# Designing a minibinder for an Hpt domain-containing protein

The target is an Hpt domain-containing protein from Microcoleaceae.

Target sequence: MNETPLDLERLNAISQGKVAFQQRLVQMFVKNAQPGLEQIRFALQVQDFLTIEQQAHRIRGASANVGVFMMPEVAAQLERQAREKTLEGATERLEALEDQLEKVKDFLENWVL

Starting minibinder: FTEEEVKDFSPDEQAIAFYVFSSNDEEIEYLKRFFEKNKDKLSESVREFLERFFEEYEKEKLQ

Predicted structure:
Amino acid sequence: MNETPLDLERLNAISQGKVAFQQRLVQMFVKNAQPGLEQIRFALQVQDFLTIEQQAHRIRGASANVGVFMMPEVAAQLERQAREKTLEGATERLEALEDQLEKVKDFLENWVL
Amino acid sequence: FTEEEVKDFSPDEQAIAFYVFSSNDEEIEYLKRFFEKNKDKLSESVREFLERFFEEYEKEKLQ
């Protein structure tokens, strides 16, 4: 895996190479993903499988489109778990998503400088 | 995201932002309507990209 959490070739492709637009897209992704992960955390506590599935699906799609290397696969696993109502390892997968989002946030802060 | 967040985006940028965050049928149908209304304002590369996406989306729905 490379040092950055973002697939910059993907971002360049969907943004026509416009760095300011790429930064806005990633900012929007973080803004949307953060509360989604918080909702999953609460939903795990009360076993709200529908909420877990819906939020994981949203994160899977947006993270894949923006190009966050690690998030789409982990989100897909969590989405499948919720659909199947199996939660073994779900907290660890949520934590992995949270860690990746923090790496995206850190990258974005240094990128904008 | 809200329309205010993308109000200053070009048509190409708005299209890509909607694409990035479309996760369900309702949001994808909104993107289709946006595309049909604005496609003359979109660059060739963005139009081709979205057309491929819509083709793939429609194939998955028929299966």

All structures and binding outcomes here are computed predictions, and none has been measured.

## The target's Gln16 and the binder's opening loop

Is the S45D candidate predicted to bind more tightly or more loosely than the starting design?

Neither: predicted affinity is about the same, so the starting design remains the current lead. Ser45, in the binder's third helix, hydrogen-bonds to Gln16 in a target loop, whereas aspartate only grazes that residue. The bond apparently contributes little.

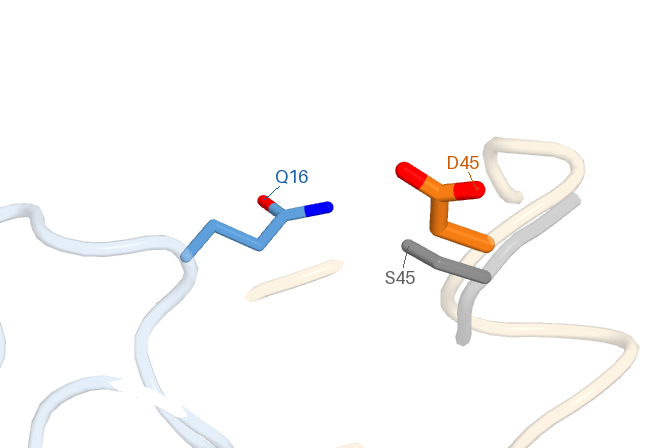
S45D beside target Gln16, with the old side chain in gray, the new one in orange and the target in blue. In every panel, a dashed line is a polar contact in that particular model; the description keeps to bonds found in a majority of the models.

Could E5R+S43M weaken the interaction?

Yes, predicted binding falls sharply, and both swaps are dropped. In the current lead, binder Glu5 forms a salt bridge with target Lys31 and a backbone hydrogen bond to target Arg24, while binder loop residue Ser43 hydrogen-bonds to target Gln16. The candidate cannot be placed reliably on the target. Arginine may be repelled by the positive patch that suited glutamate, and methionine lacks serine's hydroxyl, but their effects cannot be separated.

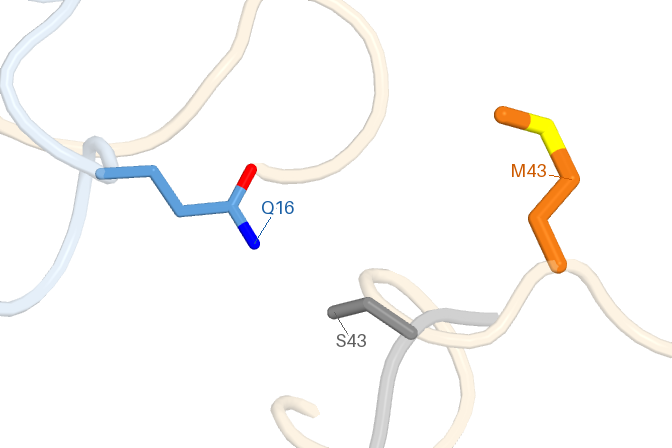
S43M near target Gln16, with the candidate laid onto the earlier design's pose.

Before F1M+I28V goes on an order sheet, is it expected to hurt binding?

No, it brings a large predicted gain and becomes the current lead. Binder Met1 rests against target Met28, as phenylalanine did. Position 28, in the binder's second helix, makes no lasting target contact as isoleucine or valine, and binder Ser43 loses its bond to target Gln16. These contacts do not explain the gain, and neither swap can be credited alone.

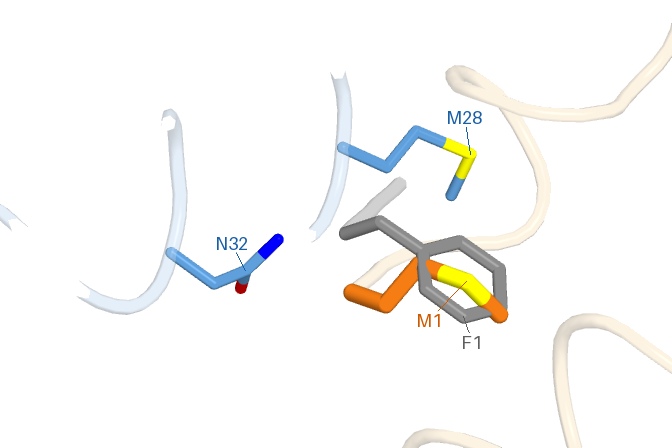
F1M beside target Met28 and Asn32.

## The binder's first helix and the loop after it

Is Y19E+F21L better, worse or the same as the current lead?

Much worse in predicted binding, so it is set aside. In the current lead, binder Tyr19 hydrogen-bonds to target Arg10 and Asn65 and leans against the latter. Binder Phe21 nestles among target Met28, Phe29, Asn32 and Ala62. With both rings gone, no dependable binding position emerges. Charged glutamate and smaller leucine probably cover this surface poorly, though either swap could dominate.

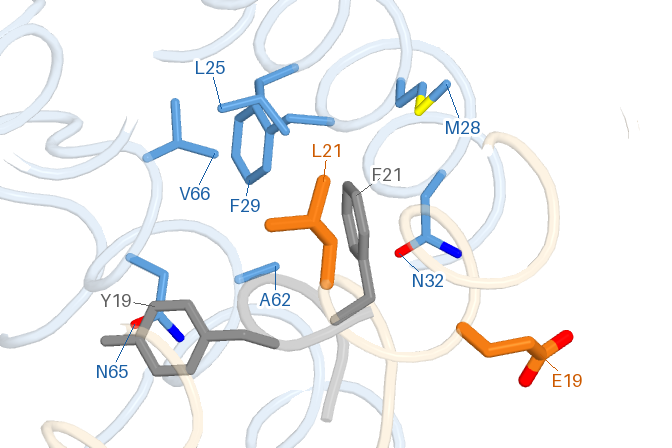
Y19E+F21L with target residues including Met28, Phe29, Ala62 and Asn65.

Is F21A+S23A harmful or helpful?

Very harmful to predicted binding, and the current lead stands. Binder Ala21 still touches target Met28 and Phe29 but loses Asn32 and Ala62. Binder Ser23 had a backbone hydrogen bond to target His57 and lay against Arg58; alanine instead bonds through its backbone to target Ala62 and Asn65. The binder docks differently, perhaps because a methyl group cannot anchor it as the ring at position 21 did, though the swap at 23 may contribute.

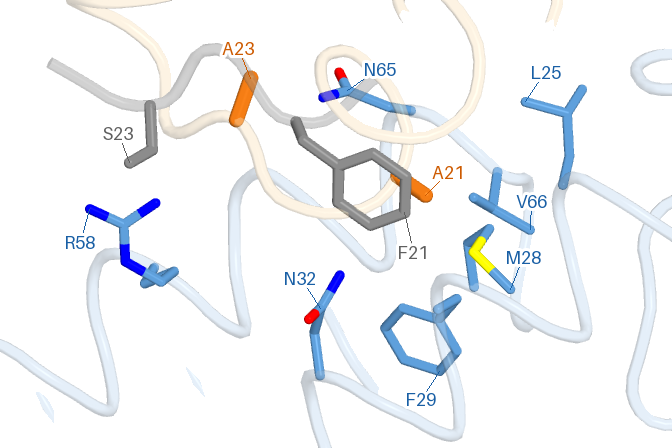
F21A+S23A with target residues including Met28, Phe29, Arg58 and Asn65.

Does Y19W make the binder stick better?

Yes, predicted binding improves, and the swap joins F1M+I28V in the current lead. The binder gives up tyrosine's hydrogen bonds to target Arg10 and Asn65. Tryptophan still lies against Asn65, forms a backbone hydrogen bond to it and reaches target Ile14. Covering that nonpolar side chain with a broader ring seems worth more than the lost polar contacts.

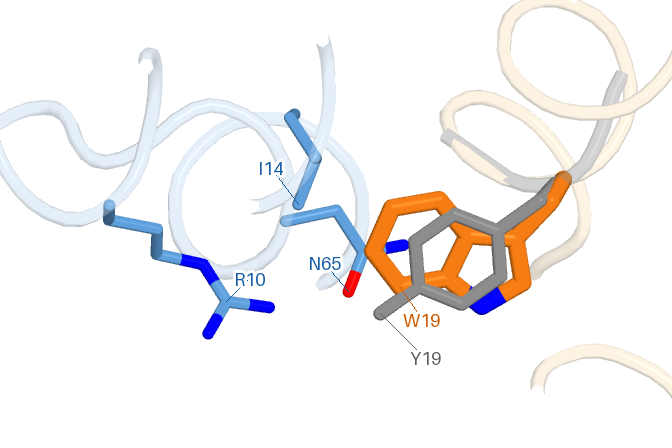
Y19W among target Arg10, Ile14 and Asn65.

## The edges of the interface

Should R52F bind more tightly or more loosely than the current lead?

More loosely, by prediction, so it is not kept. Position 52, in the binder's third helix, has no consistent target contact as arginine or phenylalanine. The interface offers no explanation, although trading a charge for a greasy ring could unsettle the binder itself.

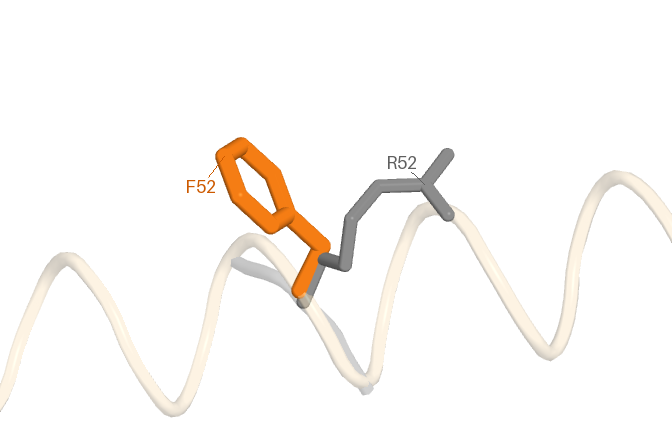
R52F, with no target residue close enough to be drawn.

Could S22A weaken the interaction?

Probably not: predicted binding stays similar, and the current lead is unchanged. Neither serine nor alanine at this binder loop position holds on to the target. Nearby, binder Ser23 gains a hydrogen bond to target Arg58, while binder Trp19 loses its backbone bond to target Asn65. These changes may offset each other, or both may be minor.

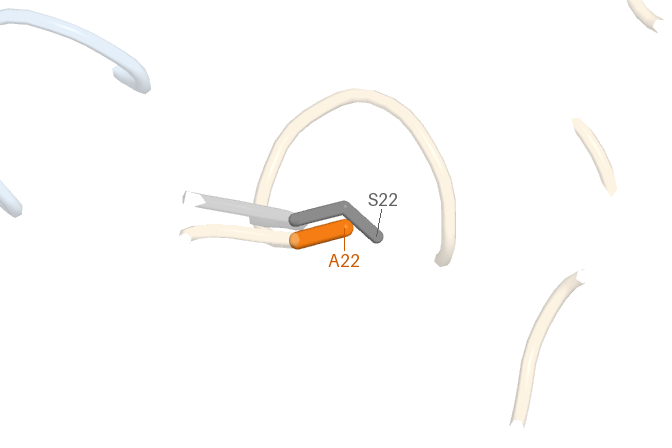
S22A, with no target residue near enough to show.

Would ordering V46A+R52F mean giving up predicted affinity?

Yes, predicted binding suffers, and the pair is left behind. Val46, in the binder's third helix, brushes target Gln16, and alanine loses that contact. Binder position 52 again stays clear of the target. R52F was unfavorable alone, so this candidate does not establish what V46A contributes.

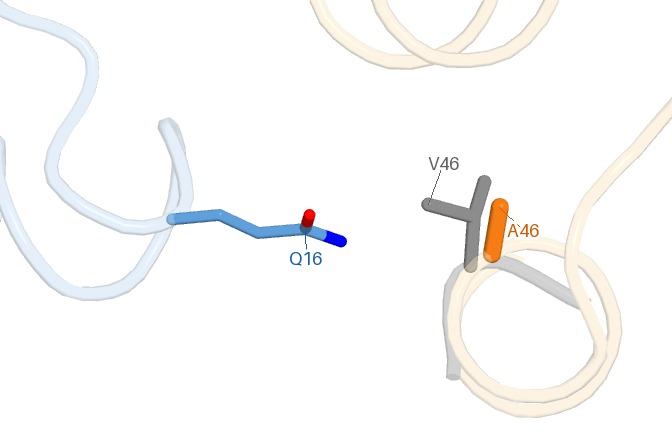
V46A near target Gln16.

Is S22A+S45D better, worse or the same as the current lead?

About the same in predicted binding, so neither swap is adopted. Binder position 22 remains out of contact, and Asp45 loses serine's hydrogen bond to target Gln16. Binder Ser23 again gains a bond to target Arg58. Swaps that were each neutral appear to stay neutral together.

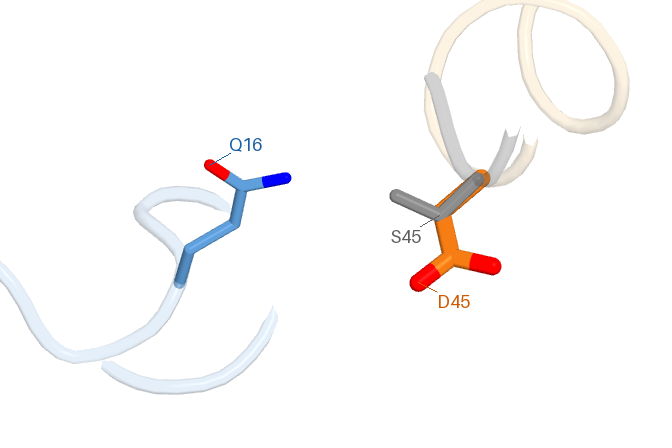
S45D near target Gln16.

Is V46A alone harmful or helpful?

Strongly harmful in the prediction, so valine stays. The candidate has no trustworthy docking arrangement, which the loss of a glancing contact with target Gln16 hardly explains. Valine may support the binder's own fold. However, the same swap did less damage alongside R52F, so the size of the penalty is uncertain.

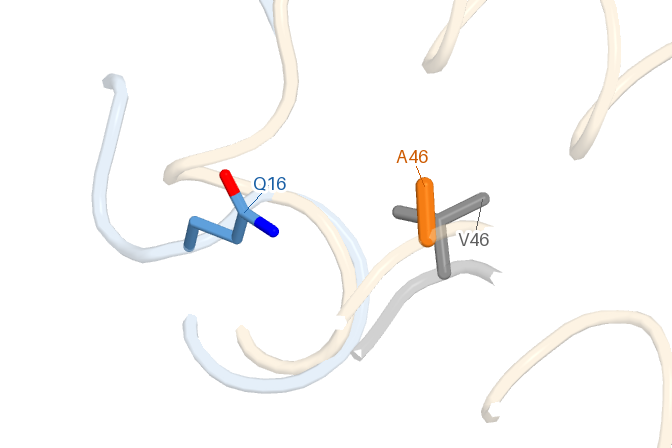
V46A near target Gln16, with the candidate overlaid on the earlier design's pose.

## The target's Phe21 and Gln16

Does F9Y help the binder stick?

No, predicted binding weakens, and phenylalanine is retained. Phe9, in the binder's opening loop, sits against target Phe21, Arg24 and Met28. Tyrosine keeps Phe21 and Arg24 but loses Met28, and binder Asp8 loses its salt bridge to target Arg24. The added hydroxyl may fit poorly in this largely nonpolar site, nudging the ring and its neighbor out of place.

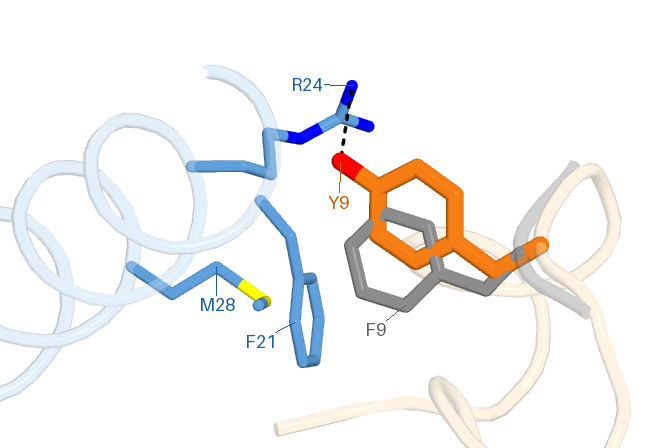
F9Y among target Phe21, Arg24 and Met28.

Is S45D alone a tighter or looser binder than the current lead, which now carries Trp19?

Neither: predicted affinity is roughly unchanged, and serine stays. Once again, binder Asp45 gives up the hydrogen bond to target Gln16 at no evident cost, suggesting that the bond is dispensable.

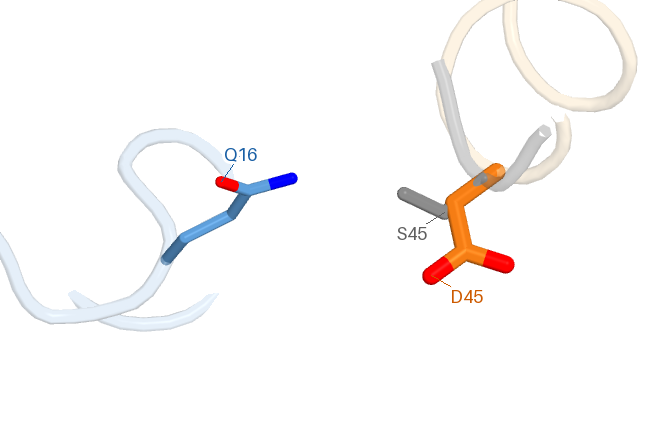
S45D beside target Gln16.

## Around the target's Ala62

Could V20I weaken the interaction?

Yes, predicted binding drops steeply, and the swap is discarded. Binder Val20 fits against target Ala62, Asn65 and Val66, with a backbone hydrogen bond to Asn65. Isoleucine keeps that bond but lies against target Leu25, Met28, Phe29, Ala62 and Val66, and the binder shifts.

Binder Met1 moves from target Met28 to Asn32, and binder Phe9 picks up target Lys31. Binder Glu5 leaves target Arg24 and Lys31 for a salt bridge with Arg58. The extra carbon probably overfills a snug site, so touching more residues need not mean fitting better.

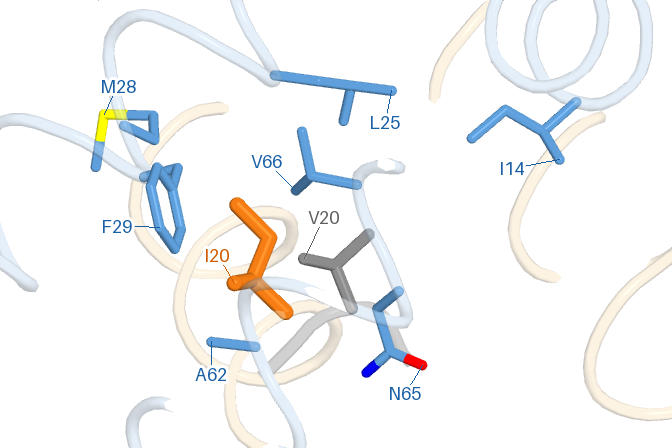
V20I among target residues including Leu25, Met28, Phe29, Ala62 and Val66.

Before ordering S23K, should we expect it to hurt binding?

Yes, the predicted loss is large, so the current lead stays. Like serine, binder Lys23 makes a backbone hydrogen bond to target His57 and touches Arg58, but it also reaches target Gly61 and Ala62. Binder Trp19 loses its backbone bond to target Asn65, although S22A lost that bond without penalty. A long, positive side chain beside Arg58 is the likelier problem.

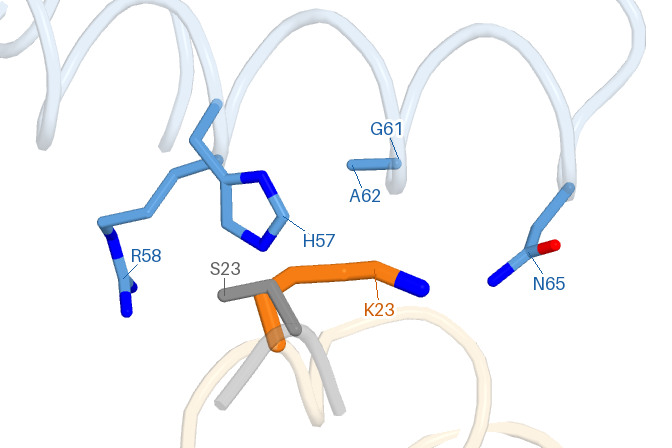
S23K beside target His57, Arg58, Gly61 and Ala62.

Is S23R better, worse or the same as the current lead?

Far worse by prediction, and it is not adopted. Binder Arg23 preserves serine's backbone bond to target His57 and its contact with Arg58, and adds target Gly61. With other contacts intact, the result points to crowding or charge repulsion, as inferred for lysine.

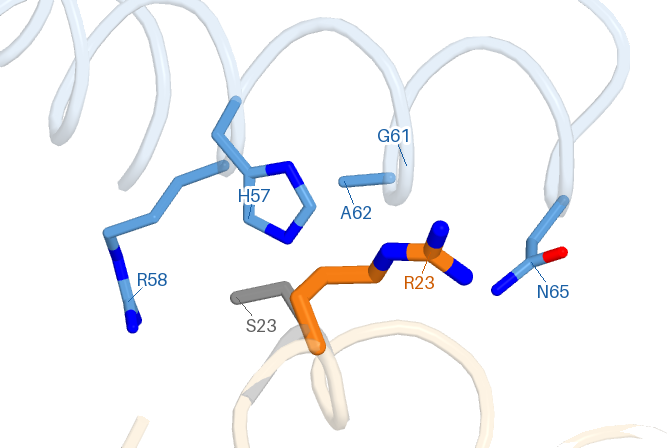
S23R beside target His57, Arg58 and Gly61.

## What the predictions favor

The best design carries F1M+I28V+Y19W. It is predicted to bind far better than the starting design, with a confidently modelled interface.

Final sequence: MTEEEVKDFSPDEQAIAFWVFSSNDEEVEYLKRFFEKNKDKLSESVREFLERFFEEYEKEKLQ

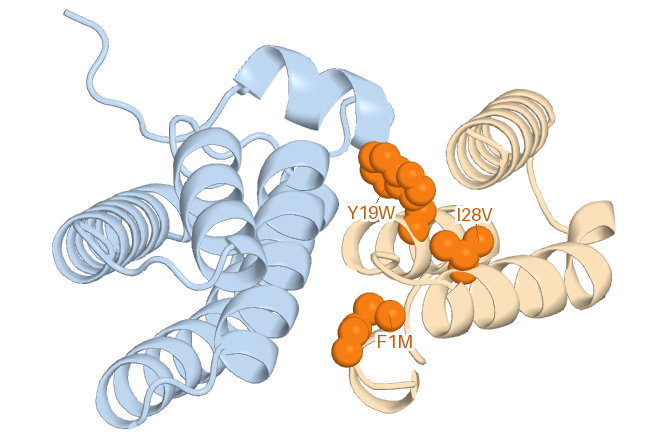
The final complex, with the target in pale blue, the binder in pale orange and side chains that differ from the start as orange spheres.

The predictions favor closely fitted nonpolar side chains at the center. Binder Trp19 covers target Ile14 and Asn65, Val20 fits beside target Ala62 and Val66, and Phe9 lies against target Phe21, Arg24 and Met28. Binder Phe21, against target Met28 and Phe29, looks worth keeping, though it was only changed alongside other residues. Met1 and Val28 are favored as a pair.

Around this center, acidic binder residues complement the target's positive charges: Glu5 with Lys31, Asp8 with Arg24 and Glu13 with Lys18, though none was changed alone. A small serine suits binder position 23, while hydrogen bonds to target Gln16 appear optional.

On the binder, the predictions argue against extra bulk at 20, an added hydroxyl at 9 and long positive side chains at 23. They also favor leaving Val46 and Arg52 in place, even though these make little or no contact with the target.